The binder covered a largely helical surface of Cas2, a bacterial CRISPR-associated endoribonuclease. Nonpolar side chains there, including phenylalanine, valine and tryptophan, lay among charged arginines and glutamates.

Target sequence: MPMTVVVTRDVADRYRGFLASVMPEVAPGVYVSPEVSRAVRERIWTVLSDWWATMPGGSVVMSWRDGTSAGGLGLAMLGTPPVELADLDGVLVVRRKASTPPVL

Starting binder, a 78-residue minibinder: EEYDEKYYDLAIDIGVIAAQFGVRFLLPPSLKFLKKLRKLLEEGIKKGKIVTDEDVKRVIVAFAKQNGVPYEFYNDDD

Folding the sequences together gives this model.
Amino acid sequence: MPMTVVVTRDVADRYRGFLASVMPEVAPGVYVSPEVSRAVRERIWTVLSDWWATMPGGSVVMSWRDGTSAGGLGLAMLGTPPVELADLDGVLVVRRKASTPPVL
Amino acid sequence: EEYDEKYYDLAIDIGVIAAQFGVRFLLPPSLKFLKKLRKLLEEGIKKGKIVTDEDVKRVIVAFAKQNGVPYEFYNDDD
Repeated sequence: MPMTVVVTRDVADRYRGFLASVMPEVAPGVYVSPEVSRAVRERIWTVLSDWWATMPGGSVVMSWRDGTSAGGLGLAMLGTPPVELADLDGVLVVRRKASTPPVL
Repeated sequence: EEYDEKYYDLAIDIGVIAAQFGVRFLLPPSLKFLKKLRKLLEEGIKKGKIVTDEDVKRVIVAFAKQNGVPYEFYNDDD
């Protein structure tokens, strides 16, 4: 079962409290588990996303191994600008979009 | 397979409730703990013994203490 990682920064404390209940907190705001299935991962993300609609602030990034995605990387994010994964001659690279809510 | 998903359904439900009322478990709780806590909360609400956010918090904390489950308090807003 693939590793799932969630990293939070400056989020309301309830995000960290919930994540700690379902995933080991290996560092402040960093949650890791090899036992989270796709279905469980999706339910976890639904909780975070629902709260985000009324309690936004900071950022949340979820990452997992996804053999069906380009580059094998699954990503989900709240509060950060979207990034693109690109295949540059066999090397997986990350590009930040030059859109409005960048580092101000 | 089904056991793992059943555990996580319950852990997510209880984790959401605890987190919303300012309680975080320091480690993922056992399936047995989660089942009993959910039952206590559901019955308390149904019987009108759990009405306020403080009531929910009190029940969670008391049950965690009774079962030796480590926890912390926090607030969403300071």

Every structure and binding outcome here came from computation, not experiment. A script chose the edits, applying each set to the running best, initially the starting binder. Edited residues belonged to the binder, and the residues they touched to the target.

## Candidate 1: D9Q/D76W

Asp9, in the binder's first helix, formed a salt bridge with target Arg43. Asp76, in a loop, formed another with Arg14, hydrogen-bonded to its backbone and touched Met55. Predicted binding was weaker, and no reliable complex emerged. Losing both acids or fitting in a bulky tryptophan may have been responsible.

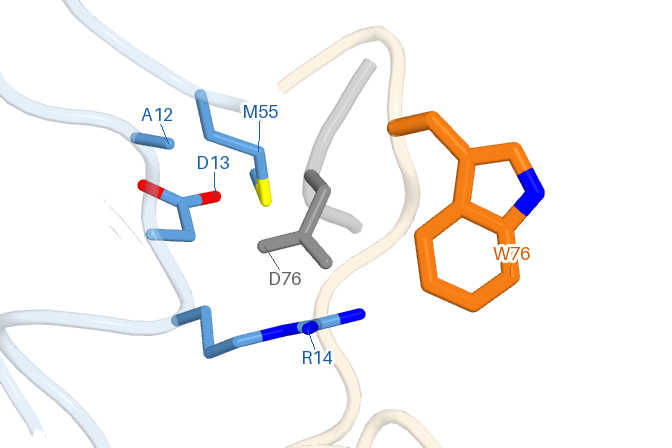
D76W near target Asp13, Arg14 and Met55, with the old side chain gray, the new one orange and target residues blue. Here and below, any dashes link polar atoms that lie close in one sampled model; only those that persist from model to model count as bonds in the text.

## Candidate 2: I12L/R24E/P28E

Helical Ile12 packed against target Phe18, Arg43 and Ile44. Strand residue Arg24 paired with Glu25 near Gly17 and Arg16, and loop residue Pro28 rested on Ser21. Predicted binding fell sharply, leaving the binder's placement uncertain. Leucine's different branching may have fitted poorly, and Glu24 could have repelled target Glu25.

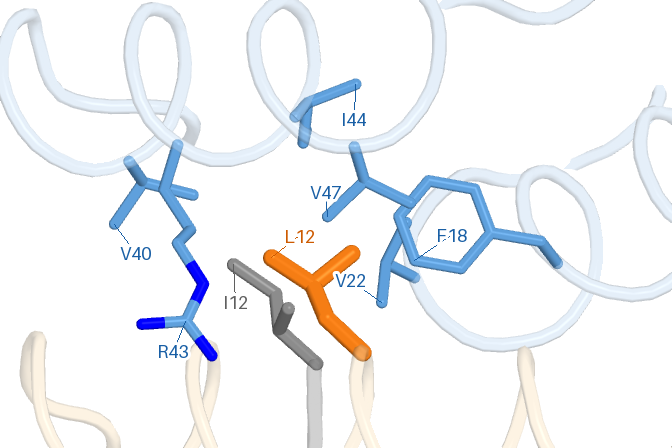
I12L with target Phe18, Arg43 and Ile44.

## Candidate 3: G15N/Y74F

Gly15, in the first helix, grazed target Phe18 and Ser21, while loop residue Tyr74 lay against Asp13 and Arg14. The pair weakened predicted binding and gave no dependable model. Asparagine may have crowded a spot where glycine let the helix approach closely.

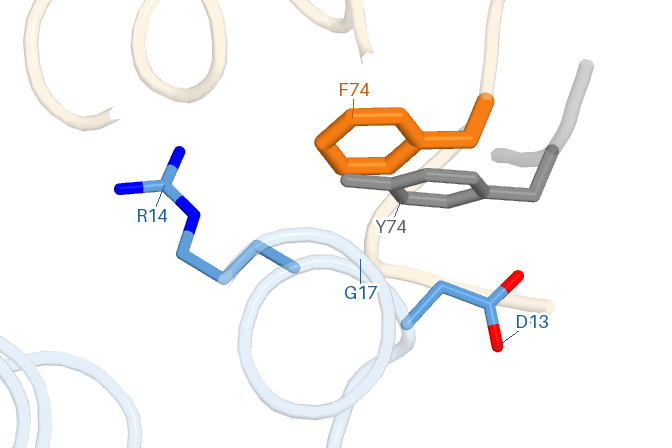
Y74F with target Asp13, Arg14 and Gly17.

## Candidate 4: V16I/Y74E

Helical Val16 sat on target Phe18, Val47 and Trp51, and Tyr74 on Asp13 and Arg14. Predicted binding hardly changed. Ile16 kept all of valine's partners, suggesting room for an extra carbon. Glu74 touched only Asp13, and binder Asp76 lost its hydrogen bond and salt bridge to Arg14, while binder Tyr8 gained Val36.

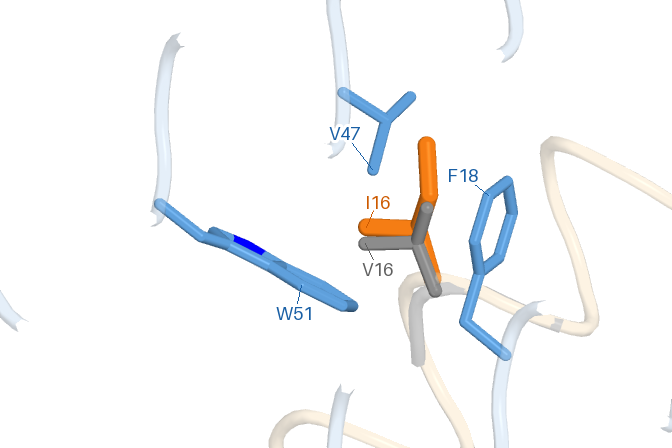
V16I with target Phe18, Val47 and Trp51.

## Candidate 5: L27I/N75H

In the binder's loops, Leu27 brushed target Ala20 and Asn75 brushed Asp13. The edits left predicted binding about level. Ile27 remained at the fringe and His75 found no lasting partner, so both positions probably contributed little.

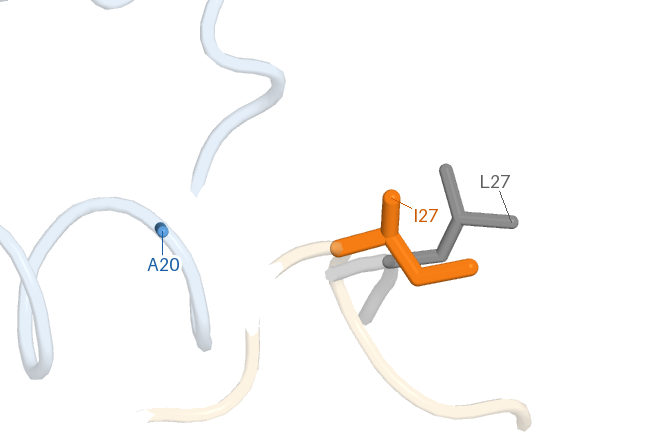
L27I with target Ala20.

## Candidate 6: Y8H/D76P

Tyr8, in the first helix, leaned on target Val40, and Asp76 engaged Arg14 and Met55. Predicted binding stayed much the same. His8 touched Val40 and Glu35, and Pro76 hydrogen-bonded to Arg14 through its backbone. Binder Asp77 took over the salt bridge and the Met55 contact, perhaps compensating for the missing acid. Binder Val16 and Pro28 lost Trp51 and Ser21, respectively.

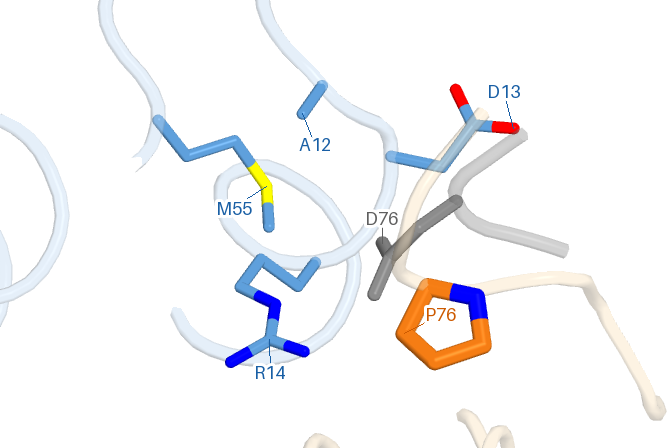
D76P with target Asp13, Arg14 and Met55.

## Candidate 7: A11R/R24A/P28A

Helical Ala11 just reached target Val22, Arg24 paired with Glu25, and Pro28 met Ser21. There was no real shift in predicted binding. Ala24 kept only Gly17, Ala28 lost contact, and binder Val16 left Trp51. New hydrogen bonds may have offset this: Arg11 reached the target backbone at Ser21 and Val22, and the backbone of binder Phe25 bonded to Ser21.

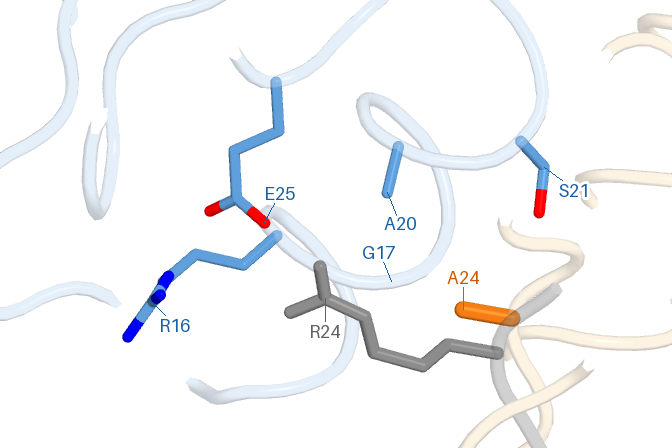
R24A with target Arg16, Gly17 and Glu25.

## Candidate 8: Q20W/F25S

Helical Gln20 lightly touched target Arg14 and Trp51, as strand residue Phe25 did Ala20 and Ser21. Predicted binding came out weaker, without a trustworthy complex. Those light contacts explained little, though tryptophan might have been too large, or Phe25 might have supported the binder's fold.

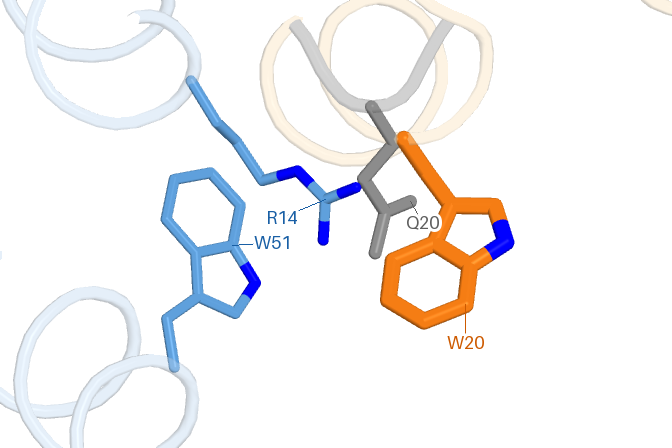
Q20W with target Arg14 and Trp51.

## Candidate 9: Y8L/F25L/P29I

Tyr8 contacted target Val40, Phe25 skimmed Ala20 and Ser21, and loop residue Pro29 skimmed Ser21. Together the edits lowered predicted binding, and the binder had no well-defined placement. Replacing Phe25 and a rigid proline could have reshaped the strand and adjoining loop.

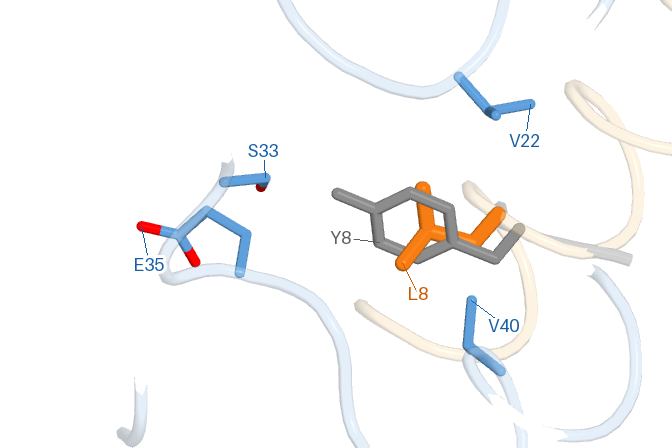
Y8L with target Val22, Glu35 and Val40.

## Candidate 10: R24K/Y74F

Arg24 formed its salt bridge with target Glu25 close to positively charged Arg16, and Tyr74 packed on Asp13 and Arg14. Predicted binding was stronger, and this became the running best. Lys24 and Phe74 kept the same partners, so the contacts did not explain the gain. Since Y74F also appeared in candidate 3, G15N became the likelier problem there.

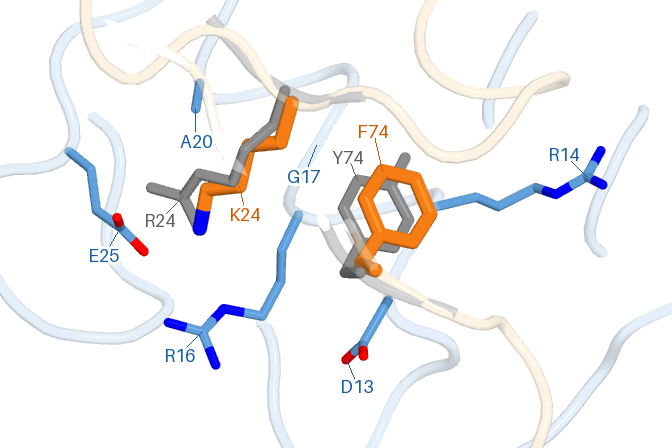
R24K/Y74F with target Asp13, Arg14, Arg16 and Glu25.

## Candidate 11: D9Y/I12T

Asp9 paired with target Arg43, beside Ile12 on Phe18, Arg43 and Ile44. Predicted binding declined, and no convincing complex formed in the model. Tyrosine removed a charge partner for Arg43, and the smaller, polar threonine probably covered the nonpolar patch less well.

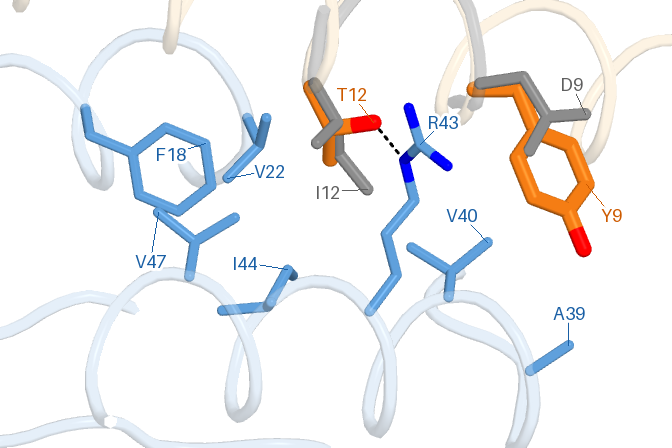
D9Y/I12T with target Phe18, Arg43 and Ile44.

## Candidate 12: E1D/I12N

Terminal Glu1 had no stable target partner, whereas Ile12 nestled among Phe18, Arg43 and Ile44. Predicted binding was far weaker, with no reliable placement. The terminal edit was conservative, so burying a polar amide at position 12 was the more plausible cause.

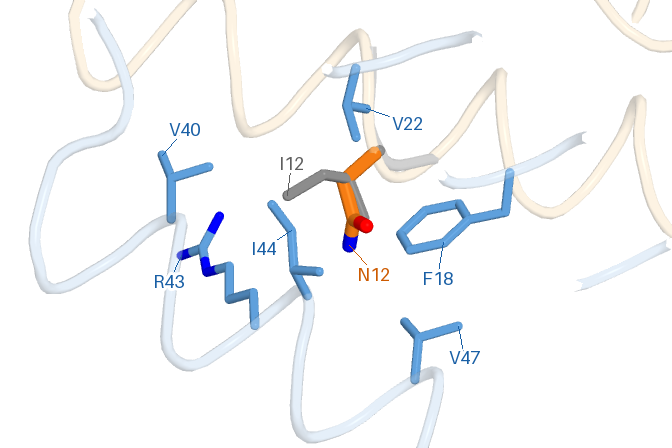
I12N with target Phe18, Val40 and Ile44.

## Candidate 13: Y8K/F74M

In the running best, Tyr8 spanned target Glu35, Val36 and Val40, and Phe74 covered Asp13 and Arg14. This candidate had weaker predicted binding and an uncertain structure. A charge beside the valines may have been costly. Ring loss at 74 was less persuasive, since glutamate had been tolerated there.

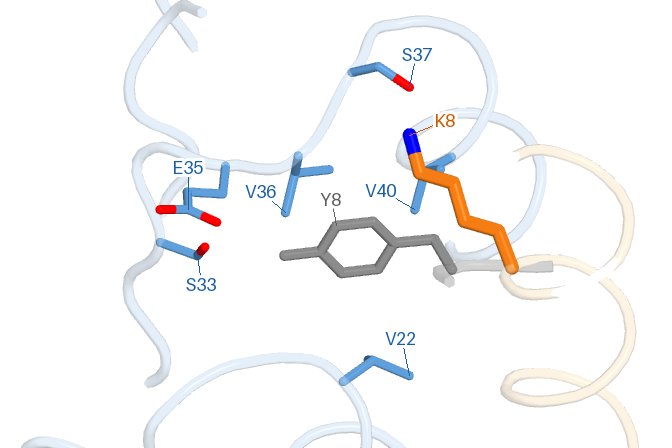
Y8K with target Glu35, Val36 and Val40.

## Candidate 14: Y8E/D13Q/L27R

Tyr8 lay across target Glu35, Val36 and Val40. The binder's helical Asp13 formed a salt bridge with Arg43, and Leu27 grazed Ala20. A large drop in predicted binding followed, without a dependable complex. Glu8 would have put an acid beside Glu35 and the valines, while Gln13 gave up the charge pairing.

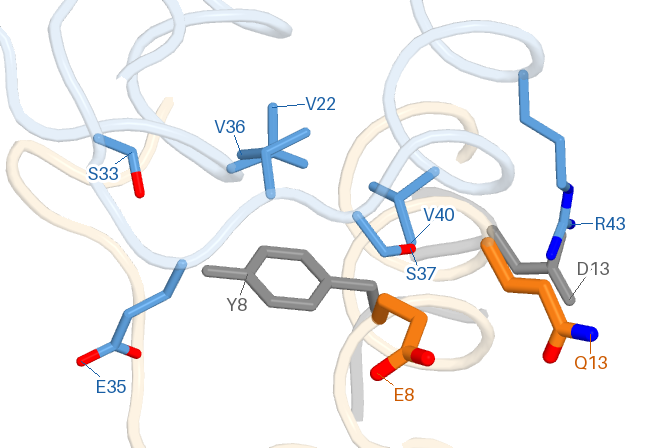
Y8E/D13Q with target Glu35, Val40 and Arg43.

## Candidate 15: E1S/D9N/V16T

Glu1 lacked a target partner, Asp9 paired with Arg43, and Val16 packed on Phe18, Val47 and Trp51. Predicted binding strengthened, making this the running best. Ser1 brushed Met1, Asn9 hydrogen-bonded to Arg43, and Thr16 touched valine's partners only lightly. Binder Tyr8 and Ile12 gained Val22, and Tyr8 hydrogen-bonded to Ser33. The helix may have settled more favorably, though no single edit could be credited.

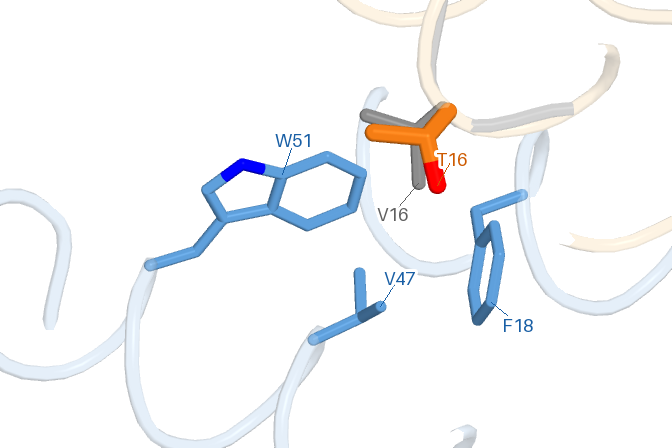
V16T with target Phe18, Val47 and Trp51.

## Candidate 16: L26H/K57Q

Neither Leu26, in a loop, nor Lys57, in the third helix, made steady target contact. Predicted binding was stronger, and the edits were carried into the running best. The new side chains also stayed clear of the target, so any effect was presumably indirect. Binder Ala19 picked up Arg14, and Lys24 picked up Ala20 and the Glu25 salt bridge, while Tyr8 and Ile12 left Val22 and Phe25 stopped packing on Ser21.

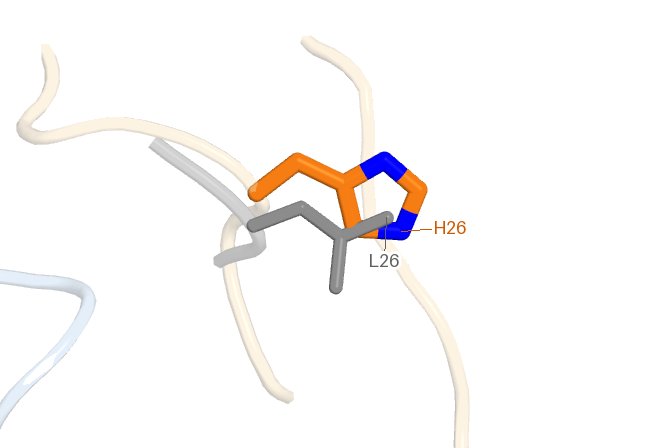
L26H, with no target residue near enough to draw.

## Candidate 17: Y8M/L27R

Tyr8 rested on target Glu35, Val36 and Val40, with Leu27 at the edge of Ala20. Predicted binding was essentially unchanged. Met8 retained only Val40, which apparently sufficed, and Arg27 stayed peripheral, making L27R an unlikely cause of candidate 14's drop. The backbone of binder Asn9 bonded to Arg43, while Ala19 lost Arg14 and Lys24 lost Ala20.

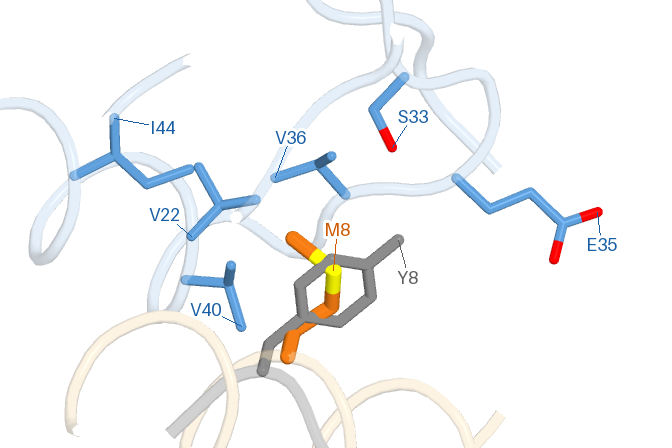
Y8M with target Glu35, Val36 and Val40.

## Candidate 18: E5R/F25L/P28V

Helical Glu5 hydrogen-bonded to target Ser37, Phe25 skimmed Ala20 and Ser21, and Pro28 packed along Ser21 through Pro24. Predicted binding became much weaker. Arg5 and Val28 lost steady contact, and Leu25 stayed marginal. Binder Tyr8 left Val36, though the Asn9 backbone bonded to Arg43. The lost contacts probably mattered, but alanine had been tolerated at 28 alongside other edits, so proline's removal alone might not explain the drop.

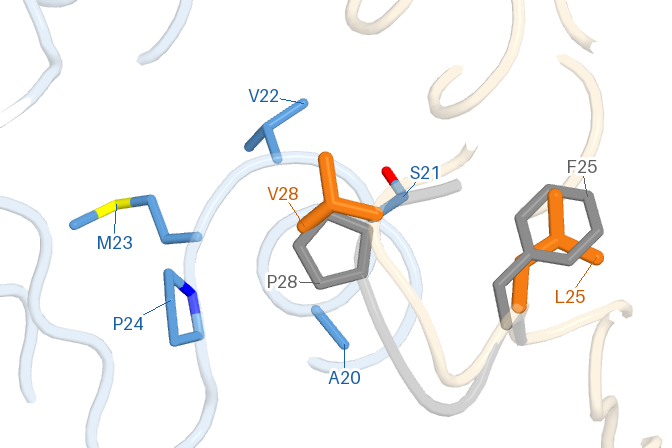
F25L/P28V with target Ala20 through Pro24.

## The overall best and the target's preferences

Candidate 16 was the overall best, carrying E1S/D9N/V16T/R24K/L26H/K57Q/Y74F. Its predicted binding was far stronger than the starting binder's, and its interface was modelled with confidence.

Final binder: SEYDEKYYNLAIDIGTIAAQFGVKFHLPPSLKFLKKLRKLLEEGIKKGKIVTDEDVQRVIVAFAKQNGVPYEFFNDDD

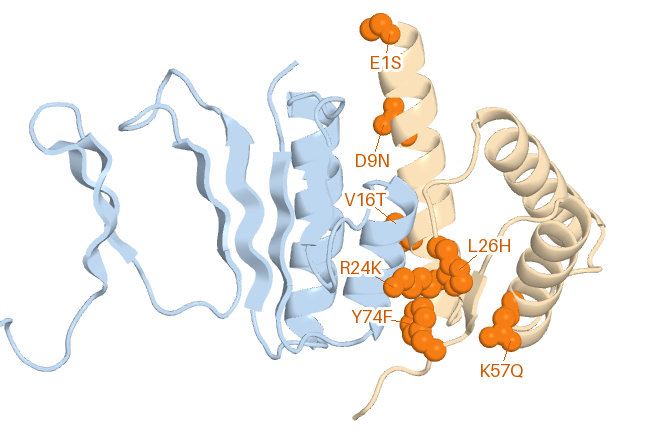
The final complex, with the target pale blue, the binder pale orange and side chains changed from the start as orange spheres.

The predictions favored a first helix with Ile12 against target Phe18, Arg43 and Ile44. Leucine, threonine and asparagine there all accompanied weaker predicted binding, though never as lone edits. Target Arg43 was well served by binder Asp13 plus aspartate or asparagine at 9, rather than the larger glutamine or tyrosine. Position 8 accepted tyrosine, histidine or methionine over target Val40, while leucine, lysine and glutamate fared poorly. Position 16 tolerated valine, isoleucine or threonine, all beta-branched.

Around that helix, the predictions favored binder Glu5 at target Ser37, Lys24 facing Glu25, Pro28 along Ser21 through Pro24, and Phe74 and a nearby acid against Arg14. They argued, tentatively, for keeping binder Gly15 and Phe25, and for avoiding tryptophan at 20 or 76 and acids at 8 or 24, where the target already presented glutamates.